Antibody changes at the PH domain of human PLEKHA1

A loop methionine, a hydrophobic side chain amid charged neighbours, marks this site on the PH domain of human Pleckstrin homology domain-containing family A member 1. The site extends across strands bearing both nonpolar and basic residues. All structures here, and all verdicts on whether binding grows, fades or holds, come from computation rather than measurement.

Target sequence: AVIKAGYCVKQGAVMKNWKRRYFQLDENTIGYFKSELEKEPLRVIPLKEVHKVQECKQSDIMMRDNLFEIVTTSRTFYVQADSPEEMHSWIKAVSGAIV

Starting antibody Fv: VH: QVQLVQSGAEVKKPGSSVKVSCKASGYTFTGHYMHWVRQAPGQGLEWIGYIRPRTGKTEYNQKFKDKATITADESTNTAYMELSSLRSEDTAVYYCARTHMVGFYWGQGTLVTVSS VL: DIQMTQSPSTLSASVGDRVTITCSASSSVSNLHWYQQKPGKAPKLLIYTVDDLESGVPARFSGSGSGTEFTLTISSLQPDDFATYYCHQTDSLPFTFGQGTKVEVK

In silico complex, binder last:
Amino acid sequence: AVIKAGYCVKQGAVMKNWKRRYFQLDENTIGYFKSELEKEPLRVIPLKEVHKVQECKQSDIMMRDNLFEIVTTSRTFYVQADSPEEMHSWIKAVSGAIV
Amino acid sequence: QVQLVQSGAEVKKPGSSVKVSCKASGYTFTGHYMHWVRQAPGQGLEWIGYIRPRTGKTEYNQKFKDKATITADESTNTAYMELSSLRSEDTAVYYCARTHMVGFYWGQGTLVTVSS
Amino acid sequence: DIQMTQSPSTLSASVGDRVTITCSASSSVSNLHWYQQKPGKAPKLLIYTVDDLESGVPARFSGSGSGTEFTLTISSLQPDDFATYYCHQTDSLPFTFGQGTKVEVK
Repeated sequence: AVIKAGYCVKQGAVMKNWKRRYFQLDENTIGYFKSELEKEPLRVIPLKEVHKVQECKQSDIMMRDNLFEIVTTSRTFYVQADSPEEMHSWIKAVSGAIV
Repeated sequence: QVQLVQSGAEVKKPGSSVKVSCKASGYTFTGHYMHWVRQAPGQGLEWIGYIRPRTGKTEYNQKFKDKATITADESTNTAYMELSSLRSEDTAVYYCARTHMVGFYWGQGTLVTVSS
Repeated sequence: DIQMTQSPSTLSASVGDRVTITCSASSSVSNLHWYQQKPGKAPKLLIYTVDDLESGVPARFSGSGSGTEFTLTISSLQPDDFATYYCHQTDSLPFTFGQGTKVEVK
């Protein structure tokens, strides 16, 4: 069952460019798709590999508001929500799902 | 719906100033940077600068740092750009634009004509 | 400052033609966008971040490229596509645009 879903923008791993992605959180995973209409995710991250989710302190340097980070075993994902309220909602949802 | 509605066209004399407004609706005003871009008649696009409405922080293209002053009013969800010491070469359409996190979504533009 | 140079400046084409517009950057960029502008109107976002199509933009538009060389392609030009096209980089301040490519009726 989906806990939270919606569009965010994330920084790419290699090129460090910013791409819009459809994020989806359920009780076991957080992943993202190229769009809401795509059947296959671009990435699925088991929540047990997620160490923390927090507001990114470098948002002004990156010239982006509403930026949060998902810290995992393999890398840190930098994700931008559409509003401050949506950013905090994502942080709360993912942090709550990490049991 | 995100909307950026700009103030109407202005005709100004050289040496005067003008303040263009950009009223935002359909989103959290303080959650997004606001940019200004100009387009002289028959010419391309030039980025002027931005403001971060949450803090009032601005950045300017060096070409415009002594020409433009960008401000924002959180209580009315309105960004402003004031152009000073107007000259005929400042004649242009001035756009406000909000980032949609990746690219720009634009207001309708404000024509500023400077003539003697 | 990163200079963005478009080629050609003007392009004459017929409905149904495949149209290709190039954008060259003076240094490598990753956040490259394409806009369409018609006379008297504000620019409209077509392609963001090199190759991602903005919602509501027809599939005949596509983007490609990396580093310093980028391309906007219209696979089969339609009457609605006669306009001026701009590339735009948002990697570093000042943000800069290409000088524009006008696509006009042959």

Antibody residues are marked VH or VL, and unmarked residues belong to the target. Numbering is sequential along each chain. The starting design is the current lead until another replaces it.

1. In CDR-H3, VH Met101 rests against Cys8 and Val9 and makes a backbone hydrogen bond to Arg64. What does VH M101L do?

Prediction: The effect is strongly negative, and the starting design stays. The complex can no longer be modelled reliably, so there are no new contacts to explain the result.

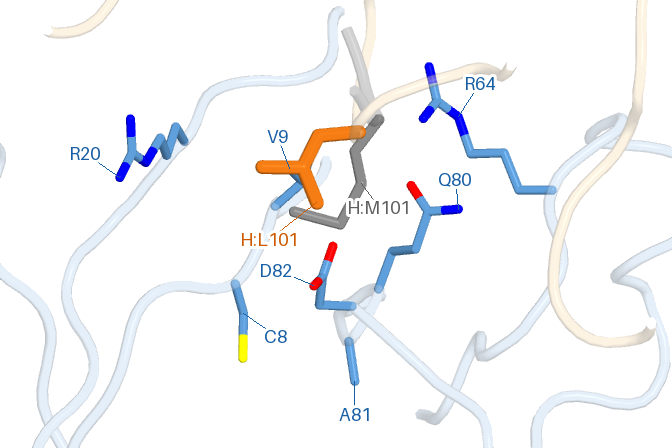
VH M101L near Cys8, Val9 and Arg64, with the old side chain gray, the new one orange and target residues blue. Each close-up shows one of several predicted models, with close polar atoms joined by dashes; the text counts only contacts that most of the models share.

2. VH Tyr33 in CDR-H1 hydrogen-bonds to Asp60 and lies against Met63, Arg64 and Asp65. VH Phe104 in CDR-H3 has no steady contact, while framework VL Tyr48 packs against and hydrogen-bonds to Arg20. How do VH Y33I, VH F104W and VL Y48F fare together?

Prediction: Their effect is positive, and this design becomes the current lead. VH Ile33 meets Asp65 through packing and a backbone hydrogen bond, VL Phe48 keeps only the Arg20 packing, and VH Trp104 still lacks a steady partner. VH Met101 gains Asp82, although some contacts elsewhere lapse. The tyrosine hydroxyls appear dispensable, but no single change can be credited.

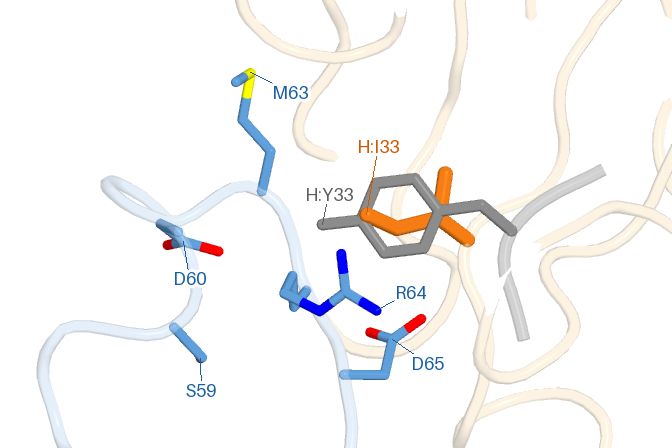
VH Y33I beside Asp60, Met63, Arg64 and Asp65.

3. VH His100 in CDR-H3 only grazes Asp82. What follows from VH H100N?

Prediction: A positive effect carries this change forward. The smaller, neutral asparagine just brushes Gln80 and Asp82, but neighbouring VH Met101 now reaches Gln80. VL Asp52 switches its salt bridge from Lys19 to Arg20, VL Leu53 gains a backbone hydrogen bond to Arg20, and VH Val102 loses its packing with Val9. The benefit may come from this resettling of the interface.

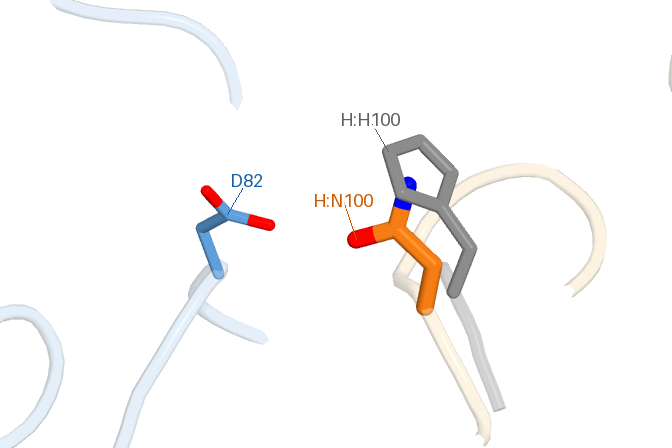
VH H100N next to Asp82.

4. VH Gly31 in CDR-H1 forms a backbone hydrogen bond to Asn66. How does the design respond to VH G31R?

Prediction: The effect is sharply negative, and the current lead is kept. No dependable binding arrangement emerges. Perhaps a side chain has no room here, or the loop needs a backbone shape that glycine adopts most easily.

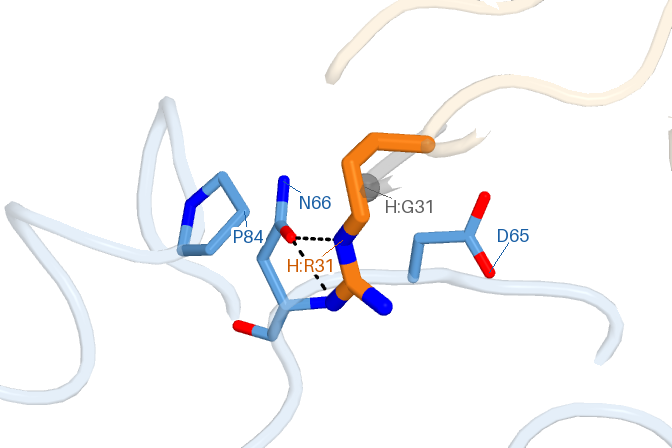
VH G31R with Asp65, Asn66 and Pro84.

5. VH His32 in CDR-H1 skims Asp65, Asn66 and Asp82 through Pro84. VH Met101 covers Tyr7 through Val9 and Gln80 through Asp82, and VL Ser30 in CDR-L1 touches Asn17. What comes of combining VH H32R, VH M101L and VL S30G?

Prediction: The net effect is about neutral, and none is adopted. VH Arg32 engages Asp82 through a salt bridge, packing and a hydrogen bond to its backbone. VH Leu101 loses Gln80 and Ala81, while VL Gly30 makes a backbone hydrogen bond to Asn17. The new polar contacts may offset a cost from leucine.

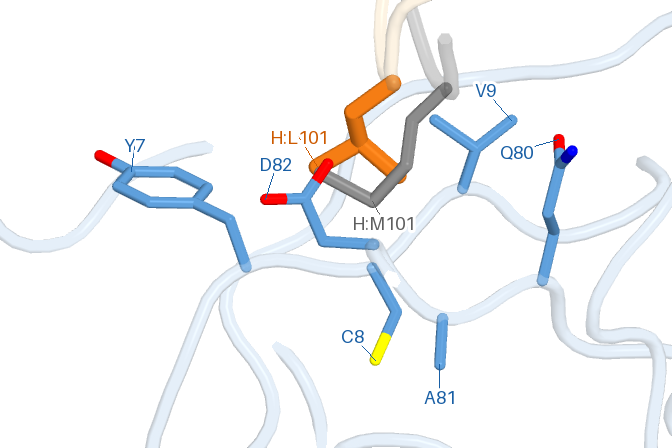
VH M101L among Tyr7, Cys8, Val9, Gln80, Ala81 and Asp82.

6. Framework VL Phe48 lies against Val9, Trp18 and Arg20. What is the effect of VL F48V?

Prediction: It is strongly negative, so phenylalanine stays. Valine makes no lasting target contact, VH Thr99 loses a hydrogen bond to Asp65, and VH Met101 loses Gln80. The short side chain probably cannot span the gap that an aromatic ring fills.

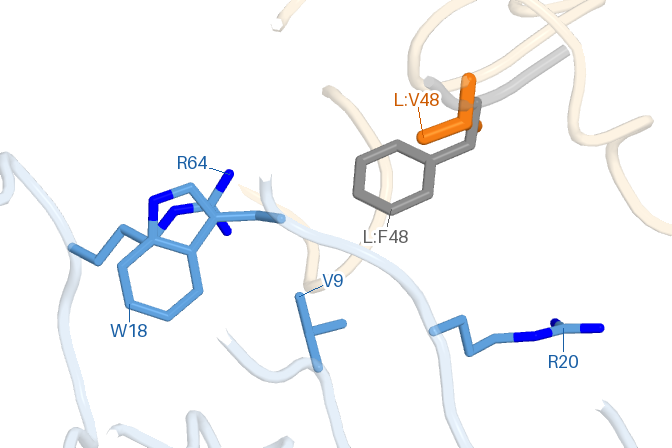
VL F48V with Val9, Trp18, Arg20 and Arg64.

7. In CDR-L2, VL Thr49 hydrogen-bonds to the Trp18 backbone and touches Lys19. How does VL T49Y fare?

Prediction: With a positive effect, this design takes over as the current lead. Tyrosine packs against Val9, Trp18 and Lys19, makes a backbone hydrogen bond to Lys19 and hydrogen-bonds to Arg64. Its broad ring and polar tip seem to outweigh the contacts lost by VL Asn31, with Asn17 and Trp18, and by VL Leu53, with Arg20.

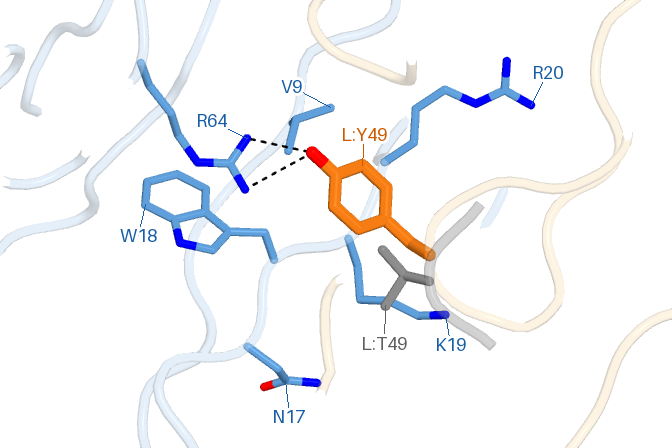
VL T49Y beside Val9, Trp18, Lys19 and Arg64.

8. VH Gly31 has its backbone hydrogen bond to Asn66, VH Ile33 holds Asp65, and VL Asp52 in CDR-L2 now only brushes Arg20. What happens with VH G31H, VH I33T and VL D52K?

Prediction: A large negative effect leaves the current lead in place, and no reliable complex is found. Losing the glycine is a plausible cause, given design 4, as is placing a lysine near basic Lys19 and Arg20. Their contributions cannot be separated.

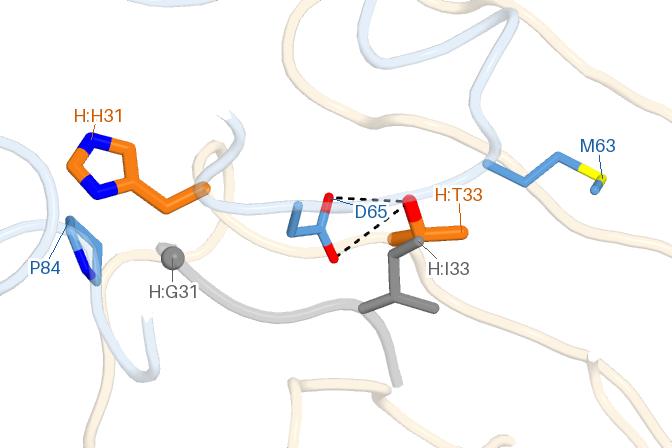
VH G31H and VH I33T with Met63, Asp65 and Pro84.

9. VH Val102 in CDR-H3 makes glancing contact with Val9 and Arg20. What does VH V102I bring?

Prediction: The effect is neutral, and valine is retained. Isoleucine touches the same residues just as lightly, suggesting that its extra carbon finds little to cover.

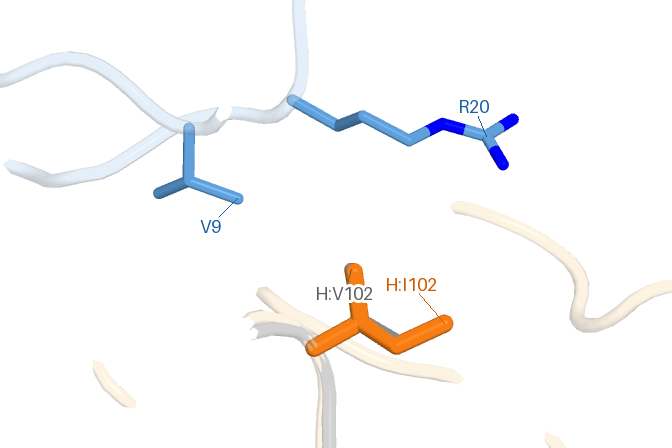
VH V102I near Val9 and Arg20.

10. VL Phe95 in CDR-L3 rests on Met63. What results from VL F95W?

Prediction: The change has a strongly negative effect and is dropped. Tryptophan still meets Met63, so the contacts do not explain the decline. Its larger ring may crowd the space where VH, VL and the target loop come together.

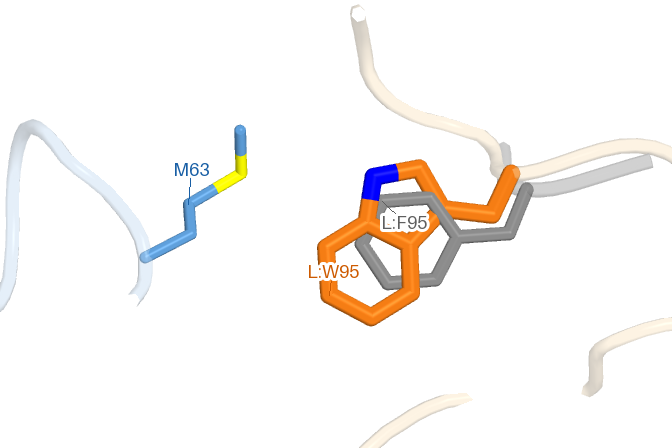
VL F95W next to Met63.

11. In the current lead, VH Met101 contacts Tyr7, Cys8, Val9, Gln80 and Asp82. What does VH M101L do alone in this setting?

Prediction: Its effect is negative, though less severe than in design 1, and methionine remains. Leucine reaches the same residues, leaving no lost contact to blame. A flexible, unbranched methionine may follow this surface more closely than a branched side chain can.

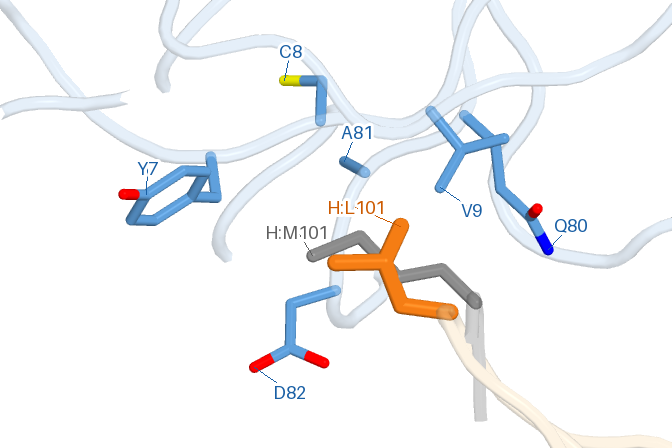
VH M101L with Tyr7, Cys8, Val9, Gln80 and Asp82.

12. VL Tyr49 lies across Val9, Trp18 and Lys19, with hydrogen bonds to Lys19 and Arg64. How does VL Y49V compare?

Prediction: The effect is heavily negative, so tyrosine is kept. Valine still packs against Trp18 and Lys19 but gives up Val9 and the hydrogen bonds. VH Met101 gains Ala81 and VL Asn31 regains its bond to the Trp18 backbone, without making up the difference. Like threonine, valine seems too short to link the strands to Arg64.

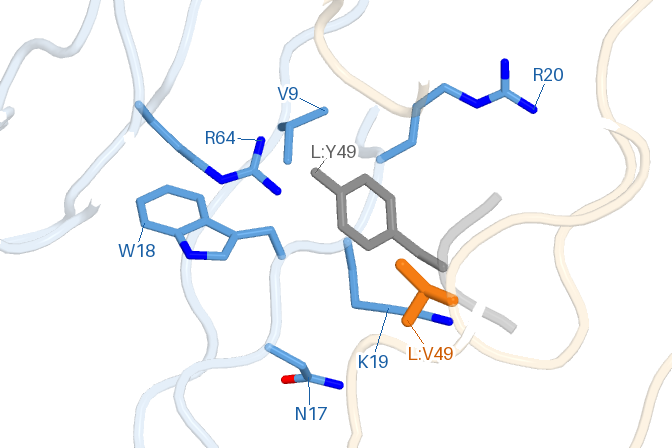
VL Y49V among Val9, Trp18, Lys19 and Arg64.

13. VH Gly31 bonds to Asn66, VH Asn100 grazes Asp82, and VL Leu93 in CDR-L3 sits against Met63. What is the joint effect of VH G31A, VH N100G and VL L93I?

Prediction: It is strongly negative, and the current lead stands. VH Ala31 trades the Asn66 bond for packing with Pro84, VH Gly100 has no steady contact, and VL Ile93 scarcely reaches Met63. VH Thr28 loses Pro84, while VH Ile33 and VH Thr99 lose contacts with Asp65. A displaced CDR-H1 would fit the other glycine replacements, though no change is isolated here.

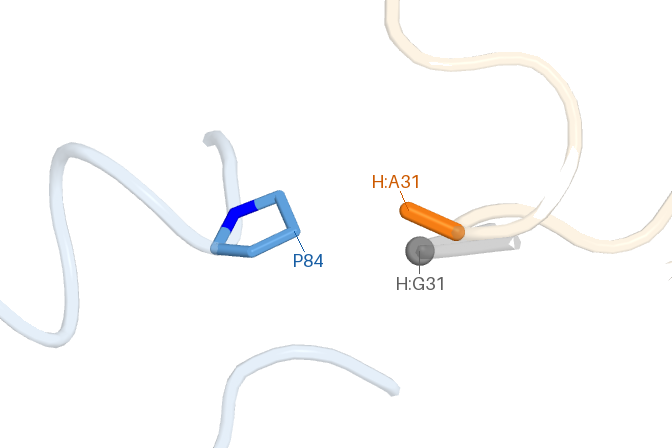
VH G31A beside Pro84.

14. VH Ile33 has packing and a backbone hydrogen bond with Asp65, VH Thr99 in CDR-H3 hydrogen-bonds to that same aspartate, and VL Leu93 touches Met63. Where do VH I33R, VH T99S and VL L93I take the design?

Prediction: The effect is positive, and all three enter the current lead. VH Arg33 keeps the Asp65 contacts, adds salt bridges to Asp60 and Asp65, and lies along Met63. VH Ser99 only skims Asp65, and VL Ile93 packs against Met63. VH Asn100 gains a hydrogen bond to Asp82, and VH Met101 picks up Ala81. Arginine's charge and long stem plausibly suit this acidic, partly hydrophobic stretch, but the gain belongs to the combination.

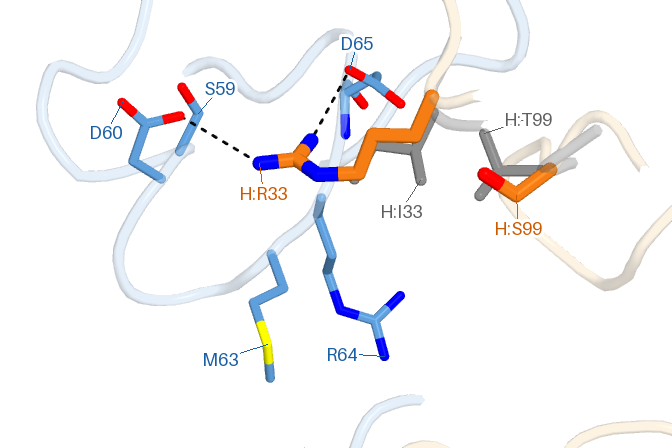
VH I33R and VH T99S with Asp60, Met63, Arg64 and Asp65.

15. VL Phe95 continues to contact Met63. What does VL F95L do?

Prediction: With a roughly neutral effect, the change is not carried forward. Leucine also packs against Met63. Taken with design 10, this suggests that moderate hydrophobic bulk matters more here than aromaticity.

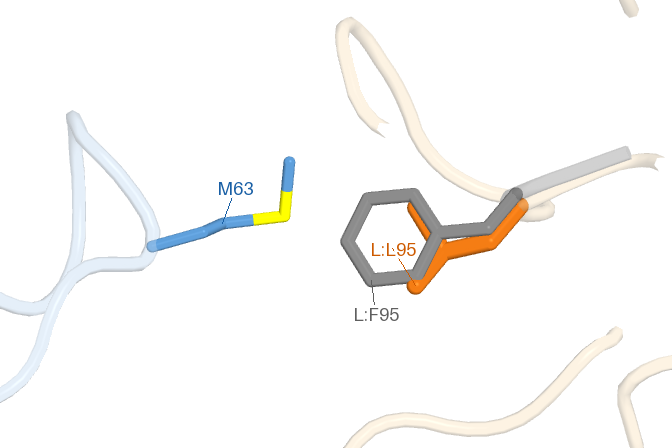
VL F95L beside Met63.

16. VH His32 lightly touches Asp65, Asn66, Asp82, Ser83 and Pro84. How does VH H32N turn out?

Prediction: The effect is essentially neutral, and histidine stays. Asparagine keeps faint contact with Asp65, Asn66 and Asp82, so neither side chain appears to contribute much.

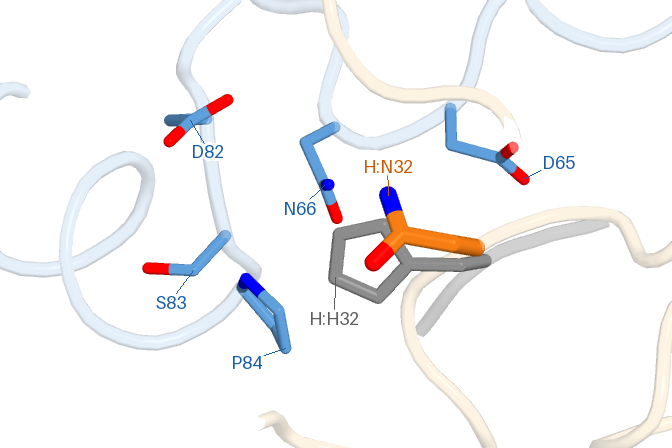
VH H32N near Asp65, Asn66, Asp82, Ser83 and Pro84.

Design 14 is the best overall, with a large predicted improvement over the start. It carries VH Y33R, T99S, H100N and F104W, together with VL Y48F, T49Y and L93I, and its interface is modelled with confidence.

Final sequence: VH: QVQLVQSGAEVKKPGSSVKVSCKASGYTFTGHRMHWVRQAPGQGLEWIGYIRPRTGKTEYNQKFKDKATITADESTNTAYMELSSLRSEDTAVYYCARSNMVGWYWGQGTLVTVSS VL: DIQMTQSPSTLSASVGDRVTITCSASSSVSNLHWYQQKPGKAPKLLIFYVDDLESGVPARFSGSGSGTEFTLTISSLQPDDFATYYCHQTDSIPFTFGQGTKVEVK

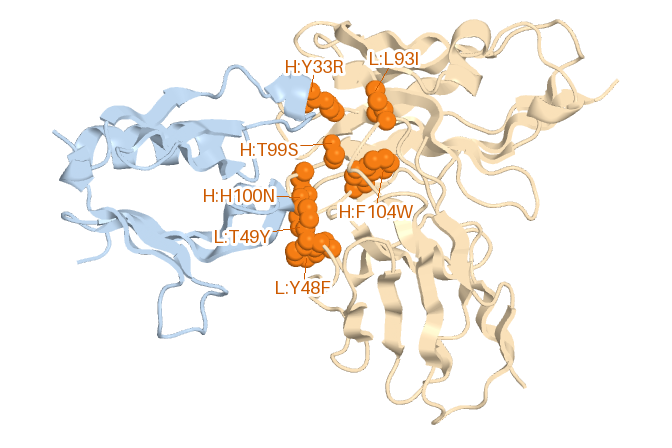
The whole final complex, with the target pale blue, the antibody pale orange and side chains that differ from the start as orange spheres.

The predictions favor a binder that matches the target's charges. VH Arg33, VH Arg52 and VH Lys57 face the acidic patch of Asp60 and Asp65, while VL Asp51 and VL Asp52 pair with Lys19 and Arg20. Between these patches, they favor a flexible methionine at VH 101 over the Val9 surface, asparagine beside it at VH 100, an aromatic ring at VL 48 against Arg20, and tyrosine at VL 49 reaching from Trp18 to Arg64. Met63 suits medium-sized hydrophobic partners, such as isoleucine at VL 93 and phenylalanine or leucine at VL 95.

They also favor keeping glycine at VH 31, with its backbone bond to Asn66, while allowing modest variation at VH 32 and VH 102. The changes they argue against are leucine at VH 101, valine in place of the rings at VL 48 or VL 49, and tryptophan at VL 95.